# A minibinder against an AcrR family regulator

The binder covered a patch of short helices and connecting loops near the N-terminus of an AcrR family transcriptional regulator from Micrococcales. This surface mixed exposed nonpolar side chains with hydroxyl groups and scattered charges.

Target sequence: MAATRSTQQSPDPAEGRTRTAKPVRERLLDAADAVLFVDGVPSAPVDRILKHAGASPPSLYTHFGNKEGLLVAALKRRLDVWREEWTAAIADAADDEERLLCLWSATRTYQRVRLTERWCAFSGTAASIDDPTPELQAVLDEETAMLYDRTYEHALPLVGHDTEAARQLSEQLVVVYLGSLALMLRREYEEALTAGERTARTLVRAFGSAHGAQSSR

Starting binder sequence: GPELSWPLFERVMDEFYRKYKGRGIPVTRQMFIDFALAHGIAPSYFEVFDEEEFEEFKDYLRRRQ

Target residues P57, P58 and Y61 formed the middle of the patch, bordered by V46 and D47, by S56 and S59, and by the stretch from T62 to K67. The binder met them with its first and third helices and adjoining loops. All structures and binding effects described here were predicted by computation, and none was measured in an experiment. Each step altered the best design so far, called the incumbent, and was compared with it.

## 1. E53->L

Binder E53, in helix 3, formed hydrogen bonds with target S56 and S59. With leucine in its place, predicted affinity fell sharply, and the starting design remained the incumbent. The variant could not be placed on the target with confidence. Leucine cannot accept hydrogen bonds, so it probably left the serine hydroxyls without a partner.

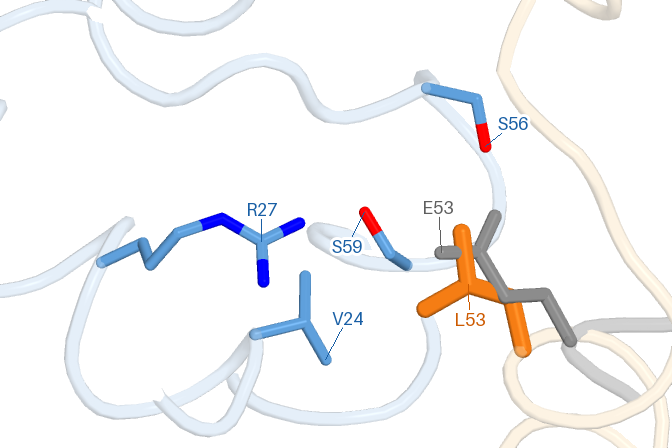
E53->L near target V24, R27, S56 and S59, with the old side chain in gray, the new one in orange and target residues in blue. Throughout, dashed lines are the polar contacts of just the one model drawn; the text counts only contacts that most of the models share.

## 2. F57->M

Binder F57, also in helix 3, grazed target P58, Y61 and T62. Methionine was predicted to be tolerated, without displacing the incumbent. It brushed only T62, while binder E53 settled against target S56 and binder W6 and F9 drew away from target P57. A flexible hydrophobic chain apparently filled this space about as well as the ring.

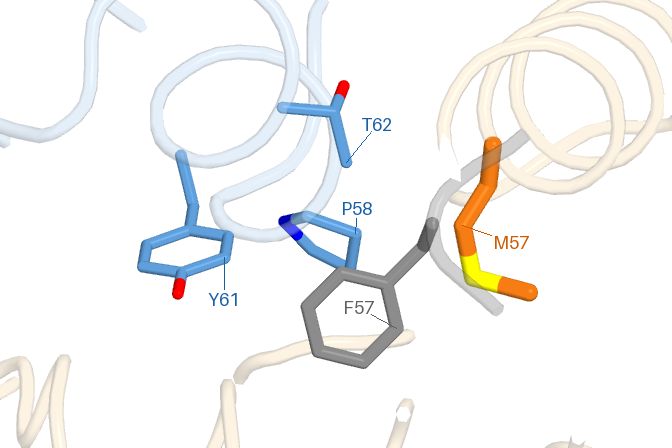
F57->M beside target P58, Y61 and T62.

## 3. F57->H

The same phenylalanine, lying lightly against target P58, Y61 and T62, was next exchanged for histidine. The result was a poorer predicted binder and was set aside. No reliable bound arrangement emerged, but the tolerance of methionine suggested that nonpolar character mattered more here than a flat ring.

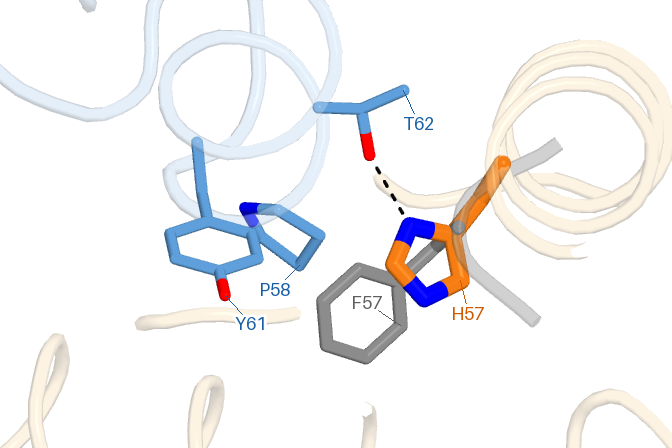
F57->H beside target P58, Y61 and T62.

## 4. E56->Y and F57->K

Neighbors in binder helix 3 changed together: E56, which skimmed target T62 and H63, and F57, close to target P58, Y61 and T62. The pair was expected to reduce affinity and was not kept. Its position on the target was uncertain. A charge at binder position 57 may have been unwelcome, as histidine's polarity seemed to be, although the tyrosine could also have contributed.

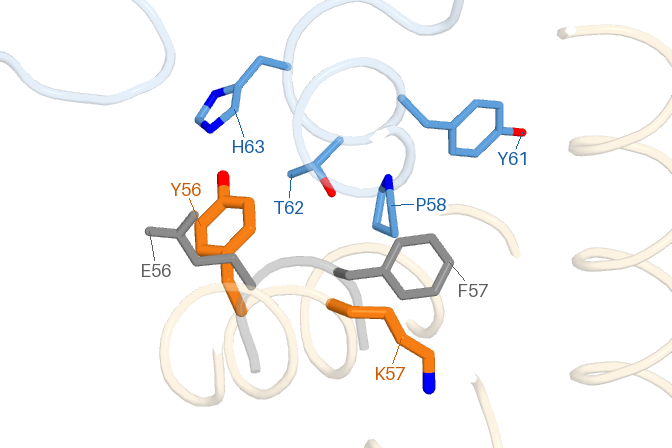
E56->Y and F57->K, overlaid on the earlier design's pose, with target P58, Y61, T62 and H63.

## 5. W6->A, E10->I and F46->V

In binder helix 1, W6 lay against target V46, P57, L60, Y61 and N66 and hydrogen-bonded to the backbone of G65. Binder E10 rested on target Y61, and the binder's loop residue F46 on target P58. Predicted affinity was lower after the triple substitution, so the incumbent stood. There was no dependable model of the complex. Shrinking two aromatic side chains plausibly removed useful packing, but no single substitution could be blamed.

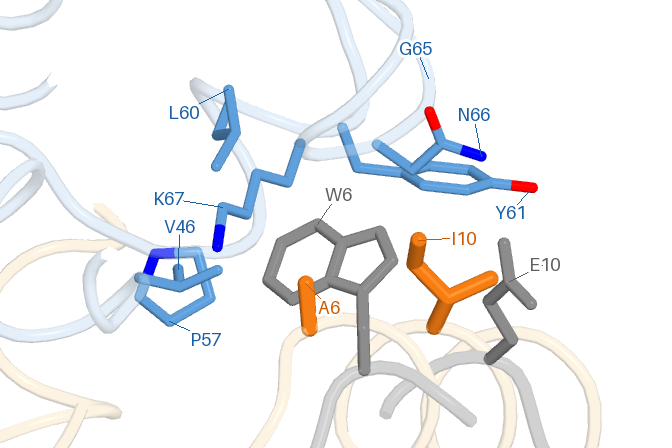
W6->A and E10->I, overlaid on the earlier design's pose, with target residues including V46, P57, Y61 and G65.

## 6. E3->D

In the binder's N-terminal loop, E3 held its negative charge near that of target D47. Aspartate left predicted affinity essentially unchanged and was not adopted. It made only glancing contact with target P45 and V46. The shorter side chain kept the charge and gained no firm interaction, which may explain the lack of effect.

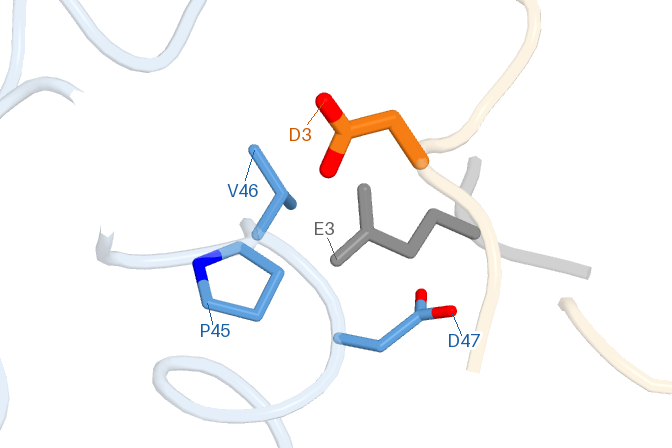
E3->D near target P45, V46 and D47.

## 7. L4->F

Binder L4, in the same loop, leaned on target P57. Phenylalanine was predicted to be advantageous, and this variant became the incumbent. The ring reached target V46 as well as P57, although binder W6 lost its contact with that proline. The broader side chain probably covered more of the exposed nonpolar surface.

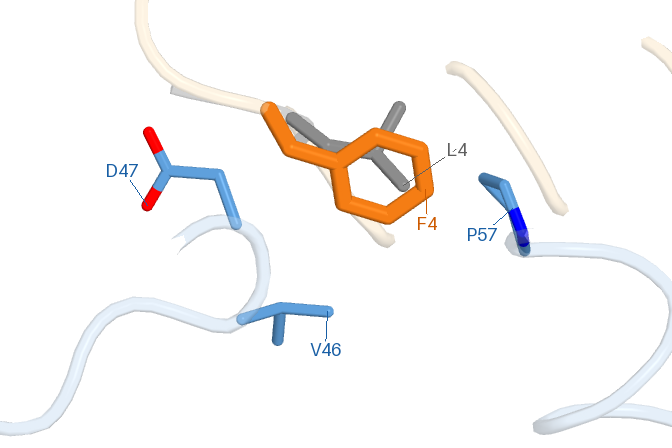
L4->F beside target V46, D47 and P57.

## 8. M13->I and R64->K

Both binder residues met target Y61, M13 by packing from helix 1 and R64 through a hydrogen bond from helix 3. Predicted affinity rose, and both substitutions were carried forward with F4.

Each new residue kept its predecessor's interaction. Binder W6 engaged target P57 and the G65 backbone, and binder F57 closed onto target Y61, while binder F4 slipped off target V46. The less flexible isoleucine may have made a firmer seat for the tyrosine, but this step alone could not separate the two substitutions.

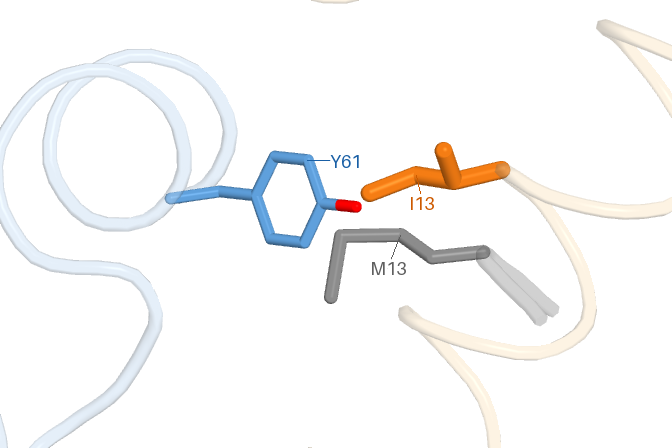
M13->I beside target Y61.

## 9. E47->Q

Binder E47, in the loop before helix 3, had only a marginal contact with target P13, outside the main patch. Its neutral counterpart, glutamine, was predicted to be tolerated, and the incumbent was retained. The new residue had no persistent partner on the target, suggesting that this charge contributed little.

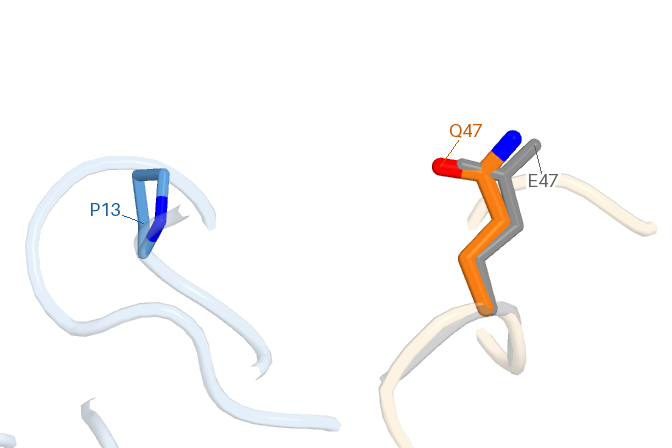
E47->Q near target P13.

## 10. I13->M

This step returned binder I13, which sat against target Y61, to methionine while keeping binder K64. Predicted affinity fell, so isoleucine stayed. Methionine still touched the tyrosine, and binder F4 even regained target V46, so the contacts did not explain the loss. The comparison did isolate position 13, where isoleucine was preferred in this background.

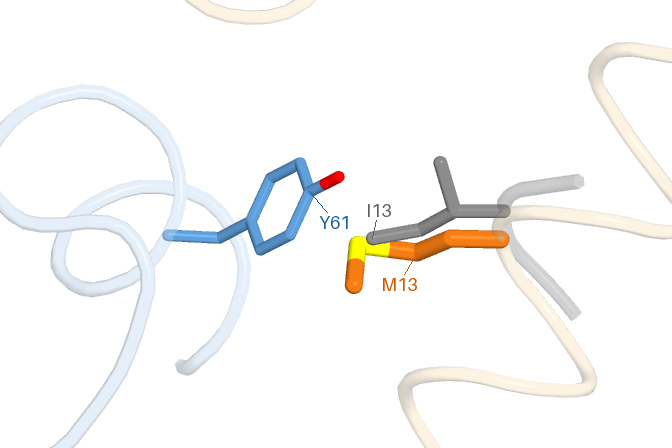
I13->M beside target Y61.

## 11. I13->A, Y45->H and F57->Y

In the incumbent, I13 contacted target Y61, the loop residue Y45 lay across target D47 and P57, and F57 met target P58 and Y61. Replacing all three was predicted to be severely damaging, and the variant was dropped. No trustworthy binding geometry was found. Each substitution made a packing residue smaller or more polar, which together probably eroded the cover over the patch's center, though their shares were unknown.

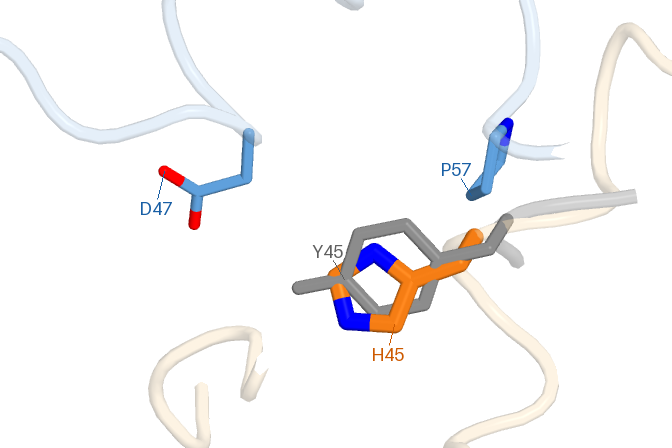
Y45->H beside target D47 and P57.

## 12. F4->M, F9->W and I13->W

Binder F4 touched target P57, binder F9 in helix 1 spanned target P57, P58 and Y61, and binder I13 adjoined that same tyrosine. The combination was a far poorer predicted binder, leaving the incumbent in place. How it would sit on the target was unresolved. Two tryptophans a helical turn apart may have crowded the interface, but loss of the ring at position 4 could also have mattered.

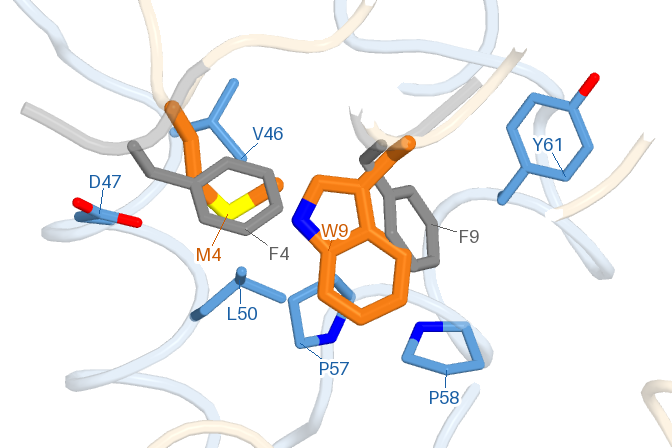
F4->M and F9->W among target V46, D47, L50, P57, P58 and Y61.

## 13. F4->A

Binder F4, resting on target P57, was cut back to alanine. This substitution was expected to reduce affinity, and phenylalanine was retained. Alanine made no lasting contact, and binder F9 and F57 both lost their packing against target Y61. Together with the leucine comparison, this suggested that a large side chain here covered the proline and helped seat the rest of the binder.

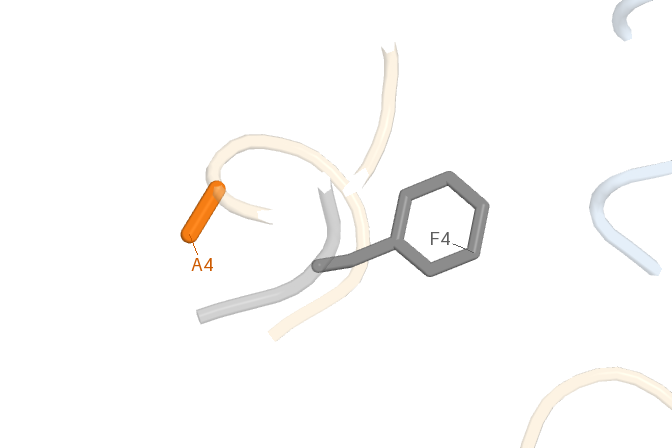
F4->A, with the old binder overlaid on the new pose and no target residue near enough to be drawn.

## 14. W6->E, I13->M and H39->N

Binder W6 still spread over target V46, P57, L60, Y61 and N66 and bonded to the G65 backbone. Binder I13 touched target Y61, whereas H39, in binder helix 2, had no regular contact with the target. Together, the substitutions were expected to enhance affinity, and all three passed into the new incumbent.

Binder E6 lay against target V46 and formed hydrogen bonds with Y61 and the backbone of K67. Binder M13 kept the tyrosine contact, and N39 stayed out of the interface. Binder F4 now also reached target V46 and Y61, and binder E10 gained a hydrogen bond to that tyrosine. In helix 3, binder F57 and K64 released target Y61, and binder E56 lost a hydrogen bond to target H63.

New polar bonds from helix 1 may have outweighed the lost tryptophan packing. E6 was the likeliest contributor, since methionine alone had been unfavorable and position 39 lacked contacts, but no variant tested it separately.

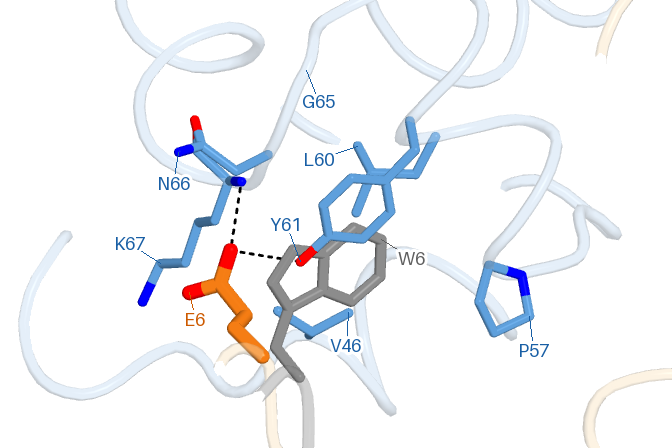
W6->E among target V46, P57, L60, Y61, G65, N66 and K67.

## 15. P43->E

Binder P43, in the loop after helix 2, made no sustained contact with the target. Predicted affinity was about the same with glutamate, and the incumbent was kept. The new side chain likewise found no partner, so the position probably had little role in recognition.

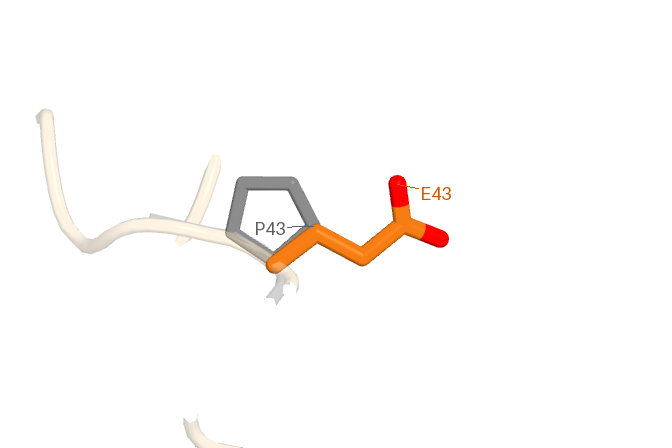
P43->E, with no target residue near enough to be drawn.

## The final design and what the target favored

The best design came from step 14 and was a far better predicted binder than the start, with a confidently modelled interface. It carried L4->F, W6->E, H39->N and R64->K, position 13 having returned to methionine.

Final binder sequence: GPEFSEPLFERVMDEFYRKYKGRGIPVTRQMFIDFALANGIAPSYFEVFDEEEFEEFKDYLRRKQ

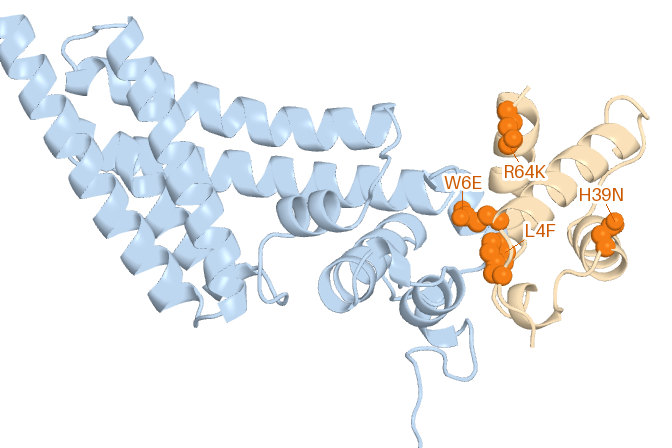
The final complex, with the target in pale blue, the binder in pale orange and side chains that differ from the start as orange spheres.

The predictions favored a largely aromatic cover over target P57, P58 and Y61, supplied by binder F4, F9, Y45, F46, F49, F57 and Y60. Among binder positions tested singly, position 4 did better with phenylalanine than with leucine or alanine, and position 57 accepted phenylalanine or methionine. Position 13 preferred isoleucine to methionine alongside W6, but that choice was not tested alongside E6.

Around this center, the predictions favored hydrogen-bonding partners. The clearest case was binder E53 facing target S59. The final model also paired binder E6 and E10 with target Y61, binder E6 with the target's K67 backbone, and binder Y45 and the F4 backbone with target D47. The substitutions tried at peripheral binder positions 3, 43 and 47 made little difference.

The predictions argued against leucine at binder position 53, polar residues at 57 and a very small residue at 4. Less certainly, because the evidence came from combined substitutions, they also disfavored stripping down the side chains over the central patch or crowding positions 9 and 13 with tryptophan.